Scientist: The target is a HAD family phosphatase: MSNSGNIMDLVQSKNFSALIFDCDGTLVDTKFFHFFTLRGALHEVGITLRQDWYFSRLGLSRDDLFIEIKKEQDAEFDEESVKETISKTYKQNIHHVKEIELVSSIARKLSGKLPLSVASGGQREIVLRTLAAVGLDSIFDFVVTVEDVTRGKPSPELFLLAASKMGVAPSQCLVLEDSNEGIEAAHRASALSIDIREFV

The starting nanobody, numbered sequentially along its chain, is: EVQLVESGGGVVQPGRSLRLSCAASGFDVRWSLMSWVRQAPGKGLEWIGDIETFDKTKYNPSLKSLVTISRDDSTNTLYLQMNSLRAEDTAIYYCAKRRWQNGKYRYLWGKGTLVTVSS

Computed backbone of the complex, before any changes:
């Protein structure tokens, strides 16, 4: 289902000078990819990860998720080994992910016409690989990630930094996001926002 | 109208320190990547450093121990502190703001302030 015409009309109705995109769940459909990657890596160390359990906890950081897994399963495992396996699996399998055309078509259409950036709570290497896997790696002027800031969403830091790199006031930026934390971060930055979940 | 006005230049003895100012108007320095650049007589532009949101700084490695860039949000002013000045630091010093124009990133420049290091 495509609402790109409806969302593009909404985008065009707003007064802004730059766009900031979230990556996971906004530009690229990566939620099952992240789940399968984590499940496989945990399996190698003897930990079973249930799908419904994982998806009810999407707000947790990976480190916090490991803490909950250890507590709930009364288990220990080599976290560094799991992280290494996750990295390897990402590199081998990221080409299977698909862009979210509703949003990515906006980025492709506006590329070169105004400043575009990605602001993501993910790690830089992973975010860059994700964008490259769907052919979005040359579209964005800047990619801001968790390594660039002290606090992730709902802190406005990621969006404020992206605006700074583009040389555009935060109030003149439009943020496209798919999470409550991201929308709150945009509000705290005094940026405009669109919750793309309203169109999927 | 966006403007940048540098000040604080002048003649200074070798070994001394100097602080330059860049008064900005028409935009908020907090949310802009701001830069200091200099041009010595007969030379090209030399990047000194940048300051981003949250006072994150990056410096030219050759100048890193000699300069400090800071910002006062309440006065909308960018500063360059220079220490242990030498004759080779004689230059026109400019502050700059990144902006998007005609499909690419460009810099808005101030008029510069001259620093002459001489005994």
């Amino acid at each position: 289902m495509s609402n790109s015409g409806n969302i593009m009309d909404l985008v065009q109705s707003k007064n802004f000078s730059a766009l900031i995109f979230d990556c996971d769940g906004t530009l690229v459909d990566t939620k099952f990819f992240h789940f399968f990657t984590l499940r496989g890596a945990l399996h190698e160390v003897g930990i079973t990860l249930r799908q419904d359990w994982y998806f009810s906890r999407l707000g947790l950081s990976r480190d916090d998720l490991f803490i909950e897994i250890k507590k709930e399963q009364d288990a220990e495992f080599d976290e560094e080994s799991v992280k290494e396996t996750i990295s390897k699996t990402y590199k081998q399998n990221i080409h299977h992910v698909k862009e979210i055309e509703l949003v990515s078509s906006i980025a492709r259409k506006l590329s070169g016409k105004l400043p575009l950036s990605v602001a993501s709570g993910g790690q830089r290497e992973i975010v860059l690989r994700t964008l490259a896997a769907v052919g979005l790696d040359s579209i964005f002027d800047f990619v801001v990630t968790v390594e660039d800031v002290t606090r992730g969403k709902p802190s406005p830091e990621l969006f404020l930094l992206a605006a700074s790199k583009m040389g555009v006031a935060p109030s003149q930026c439009l943020v496209l996001e798919d999470s409550n934390e991201g929308i709150e971060a945009a509000h705290r930055a005094s940026a405009l926002s669109i919750d793309i979940r309203e169109f999927v | 109208e966006v403007q940048l006005v540098e000040s604080g230049g002048g003649v200074v003895q070798p070994g001394r320190s100097l602080r330059l100012s860049c008064a900005a108007s028409g935009f908020d320095v907090r949310w802009s990547l701001m830069s200091w650049v200099r041009q010595a007589p007969g030379k090209g532009l030399e990047w000194i450093g940048d300051i981003e949101t949250f006072d994150k700084t990056k410096y030219n490695p050759s100048l890193k121990s000699l300069v400090t860039i800071s910002r006062d949000d309440s006065t909308n002013t960018l500063y360059l502190q220079m220490n242990s000045l030498r004759a080779e630091d004689t230059a026109i010093y400019y502050c700059a703001k990144r902006r998007w124009q005609n499909g690419k990133y460009r810099y808005l420049w101030g008029k510069g302030t001259l620093v002459t290091v001489s005994s």

Colleague: All structures and changes in binding here are predictions, not measurements.

Scientist: Does W31R, in the binder's CDR1, help or hurt?

Colleague: It is predicted to hurt. Tryptophan rests against target L160 and P170, a nonpolar patch that probably suits a ring better than a charged side chain. The mutant cannot be placed reliably, so its contacts are unknown.

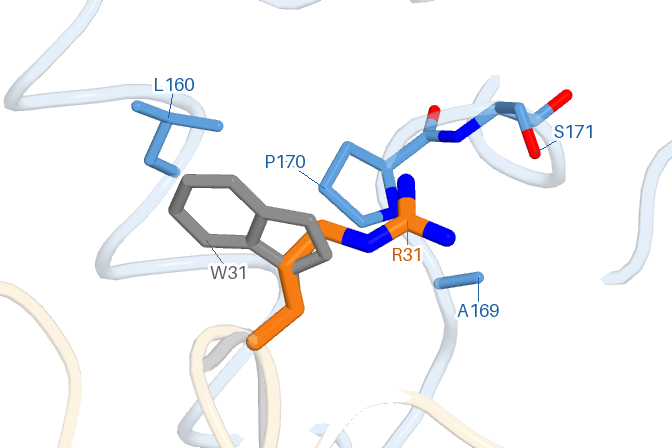
W31R overlaid on the earlier design's pose near target L160 and P170, with the old side chain gray, the new one orange and target residues blue. Dashes in these pictures mark polar contacts in a single prediction; a bond that most other predictions lack is treated as absent in the text.

Scientist: Does K56V, in CDR2, bring stronger binding than the starting design?

Colleague: No, predicted binding weakens. Lysine hydrogen-bonds to the backbone of target D148. The mutant's pose is uncertain, but valine's short hydrocarbon side chain cannot make that bond.

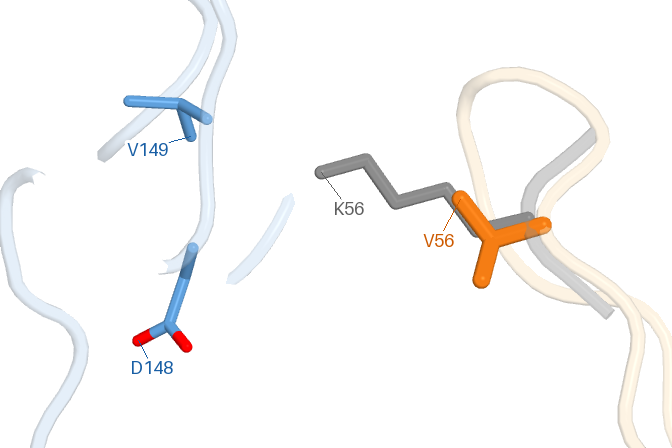
K56V beside target D148 and V149.

Scientist: Would the CDR1 mutant L33Y bind less well than the start?

Colleague: Yes, it is expected to bind less well. Binder L33 hydrogen-bonds through its backbone to target S164. No dependable pose emerges for the mutant, though a bulky ring might disturb that close approach.

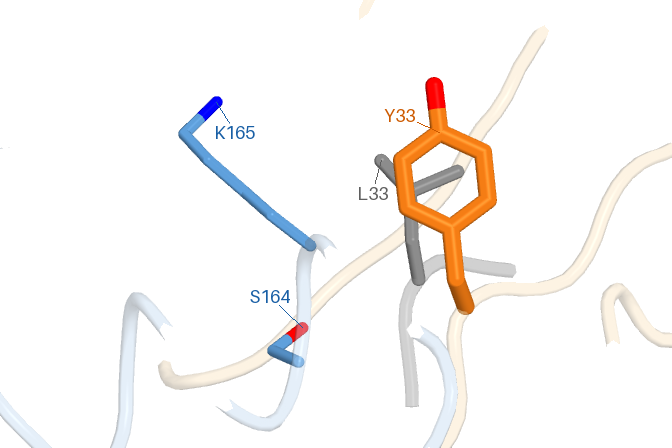
L33Y near target S164 and K165.

Scientist: Is binding enhanced by T53A in CDR2?

Colleague: Yes, predicted binding is enhanced, making this the best design so far. Threonine hydrogen-bonds to target S164. Alanine bonds to it through the backbone and also sits against target L161, which binder K56 now touches too. A small nonpolar side chain may let the loop settle closer to this helix.

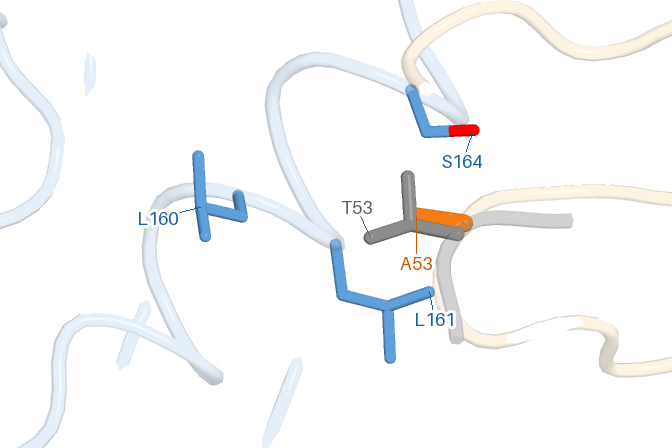
T53A with target L160, L161 and S164.

Scientist: With T53A carried forward, is Y105H in CDR3 a help or a hindrance?

Colleague: A large hindrance, in the prediction. Tyrosine lies against target P115, D141, F142 and M166 and hydrogen-bonds to D141. Histidine's placement is unresolved, but its smaller, more polar ring probably fills that site poorly.

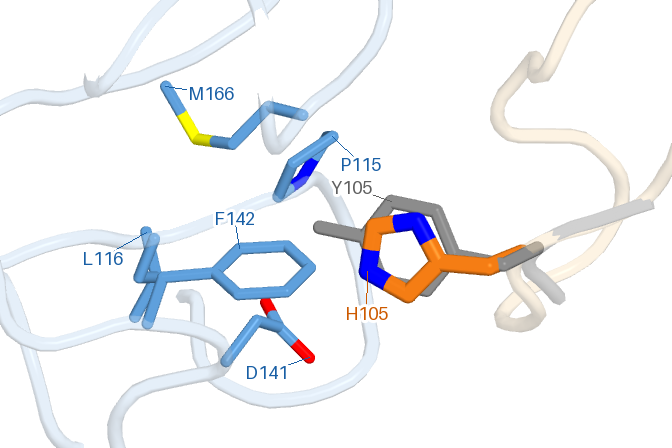
Y105H among target P115, D141, F142 and M166.

Scientist: Do W31Y and K56R together give stronger binding than the best design so far?

Colleague: No, computed binding is about the same, and the pair is set aside. Tyrosine covers target L160 and P170 as tryptophan does, while arginine keeps lysine's bond to the target D148 backbone and its contact with L161. Both seem to preserve the relevant chemistry.

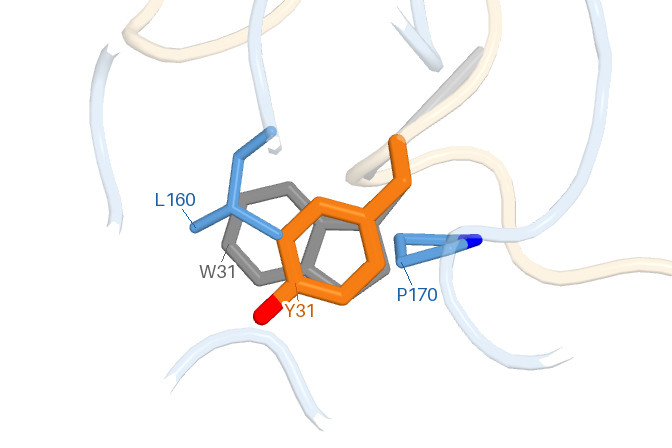
W31Y next to target L160 and P170.

Scientist: Would Y105W bind less well than the best design so far?

Colleague: Yes, far less well by prediction, and without a trustworthy pose. Tryptophan is bulkier and lacks tyrosine's hydroxyl, the likely partner for target D141. An aromatic ring alone appears insufficient here.

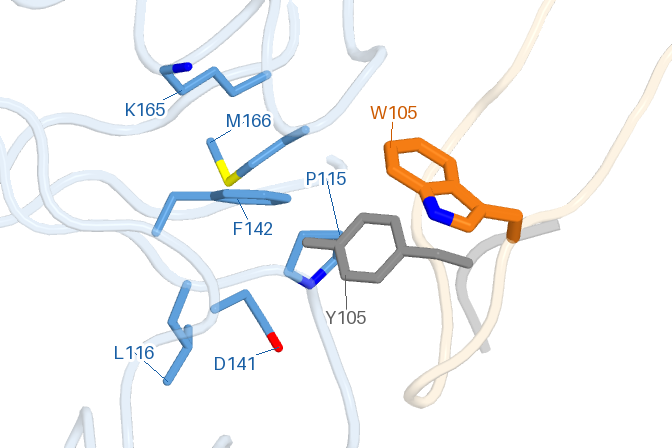
Y105W with target P115, D141, F142 and M166.

Scientist: Does K56I enhance binding?

Colleague: No, modelled binding is diminished. Isoleucine keeps the contact with target L161 but loses the bond to the D148 backbone. Together with the valine and arginine mutants, that suggests this position needs a long hydrogen-bond donor.

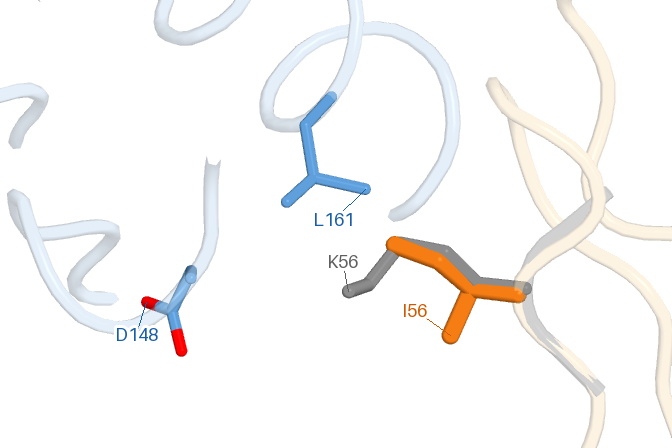
K56I near target D148 and L161.

Scientist: Does W31Y combined with G103R, in CDR3, help or hurt?

Colleague: The pair is predicted to help, and both join T53A in the best design so far. Tyrosine stays against target L160 but loses P170. Glycine only grazes target G112, whereas arginine lies against K113, perhaps using its hydrocarbon stretch, since both are positively charged. Binder L33 also gains a backbone hydrogen bond to target S164. Neither substitution appears alone, so the gain belongs to the pair.

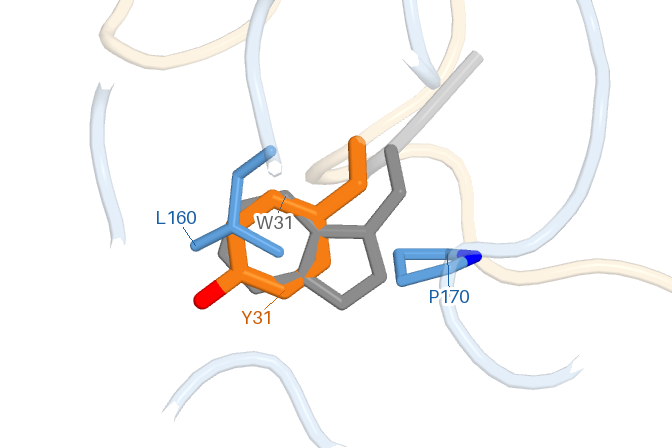
W31Y alongside target L160 and P170.

Scientist: Does L33D strengthen binding from there?

Colleague: No, predicted binding weakens sharply. Leucine's backbone bonds to target S164, and the mutant has no reliable pose for comparison. Since tyrosine also fares worse, leucine's size and nonpolar character may support the loop's shape.

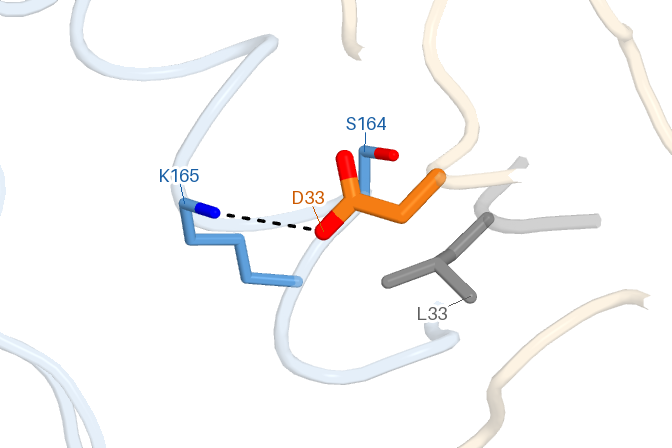
L33D beside target S164 and K165.

Scientist: Would R98E, in CDR3, bind less well than the best design so far?

Colleague: Yes, it is expected to bind far less well. Arginine hydrogen-bonds to the backbone of target K165. The new contacts are uncertain, but glutamate reverses the charge and cannot donate to a backbone carbonyl.

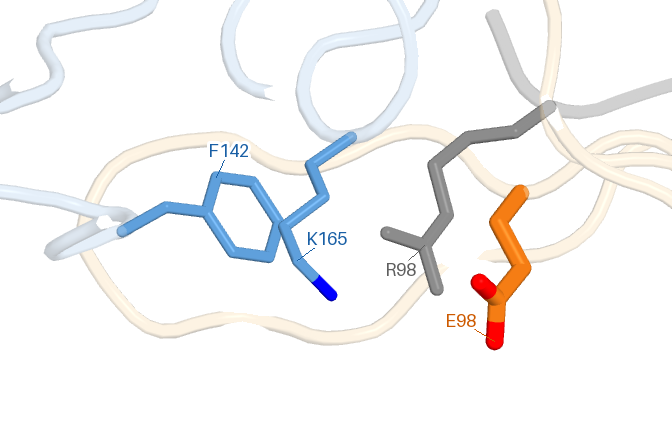
R98E with target F142 and K165.

Scientist: Is binding enhanced by Y105N?

Colleague: No, computed binding is greatly diminished, with no convincing pose. Asparagine can form hydrogen bonds, but it probably lacks the reach and surface that tyrosine offers target P115, D141, F142 and M166.

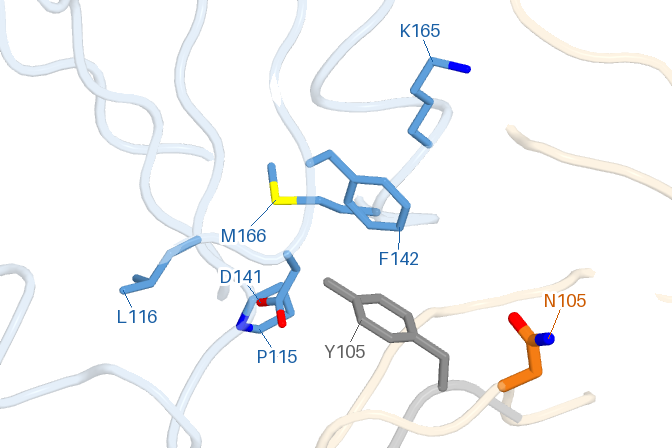
Y105N among target P115, D141, F142 and M166.

Scientist: And E52R in CDR2, does that help or hurt?

Colleague: It is predicted to hurt badly. Glutamate touches target L161 and forms a salt bridge with K165. The mutant's placement is doubtful, but arginine would plausibly turn that attraction into repulsion.

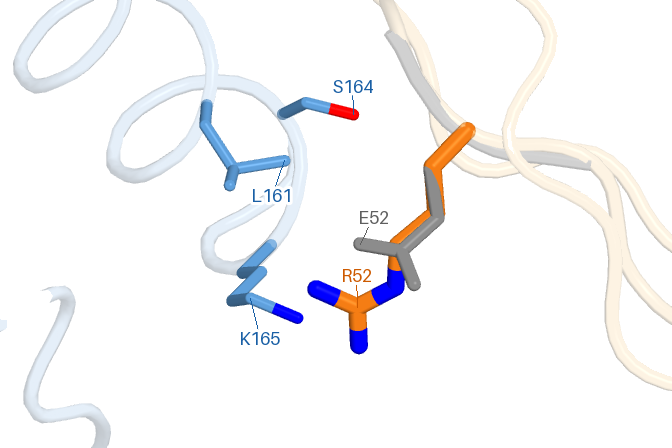
E52R overlaid on the earlier design's pose near target L161, S164 and K165.

Scientist: Does S32A, in CDR1, bring stronger binding than the best design so far?

Colleague: Yes, stronger binding is predicted, and the substitution is kept. Serine only brushes target S164, whereas alanine hydrogen-bonds to it through the backbone. Binder Y31 gains a backbone bond to S164 as binder L33 loses its own, and binder R98 now meets target G167. Alanine may favor a loop shape that presents its backbone better.

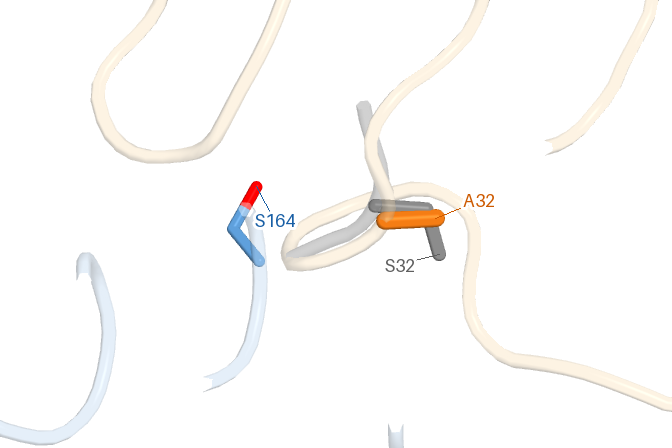
S32A next to target S164.

Scientist: With S32A in place, would Y105N make the design bind less well?

Colleague: Yes, far less well again in the prediction, and its pose remains unresolved. The gain in CDR1 apparently cannot make up for losing tyrosine's ring and its hydrogen bond to target D141.

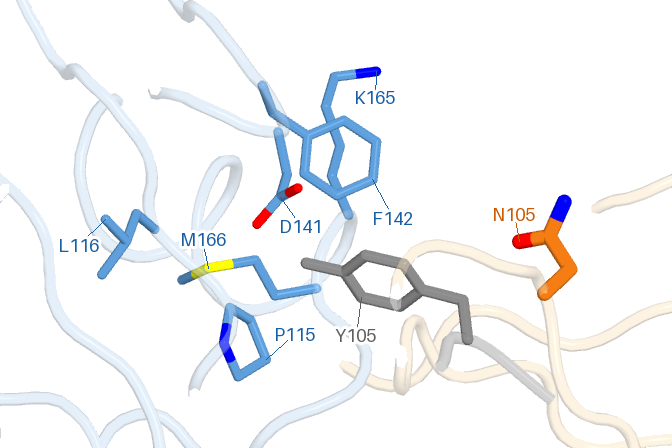
Y105N near target P115, D141, F142 and M166.

Scientist: Which design ranks best overall?

Colleague: The one carrying W31Y, S32A, T53A and G103R: EVQLVESGGGVVQPGRSLRLSCAASGFDVRYALMSWVRQAPGKGLEWIGDIEAFDKTKYNPSLKSLVTISRDDSTNTLYLQMNSLRAEDTAIYYCAKRRWQNRKYRYLWGKGTLVTVSS

It is predicted to bind far better than the start, and its interface is modelled with confidence.

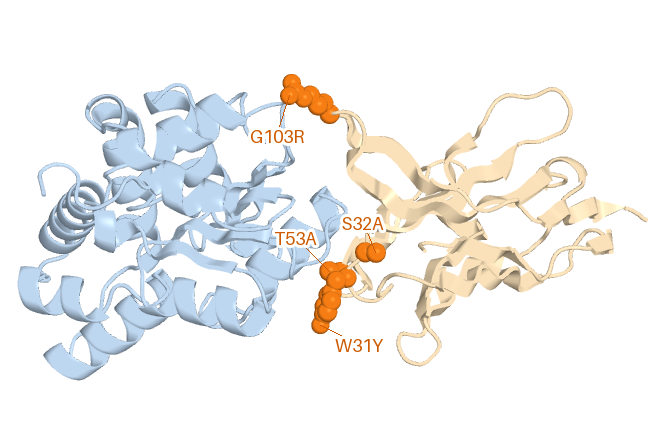
The whole final complex, with the target pale blue, the binder pale orange and side chains that differ from the start as orange spheres.

Scientist: So what does this target want from a binder?

Colleague: Along the target helix bearing L160, L161, S164 and K165, the predictions favor an aromatic ring at binder position 31, small alanines at 32 and 53 with backbone bonds to S164, and glutamate at 52 opposite K165. Leucine is preferred at binder position 33.

They also favor long donors that reach the target backbone: lysine or perhaps arginine at binder position 56 for D148, and arginine at 98 for K165. Tyrosine at binder position 105 far outranks every replacement tried, apparently because it both fits against target P115, F142 and M166 and bonds to D141. Binder R103 is supported only together with Y31. Binder F54 and W100 add packing around target L160 and P115 respectively, though neither is varied.

The predictions argue against reversing the charge at binder position 52 or 98, putting arginine at 31, using tyrosine or aspartate at 33, or choosing a branched hydrocarbon at 56.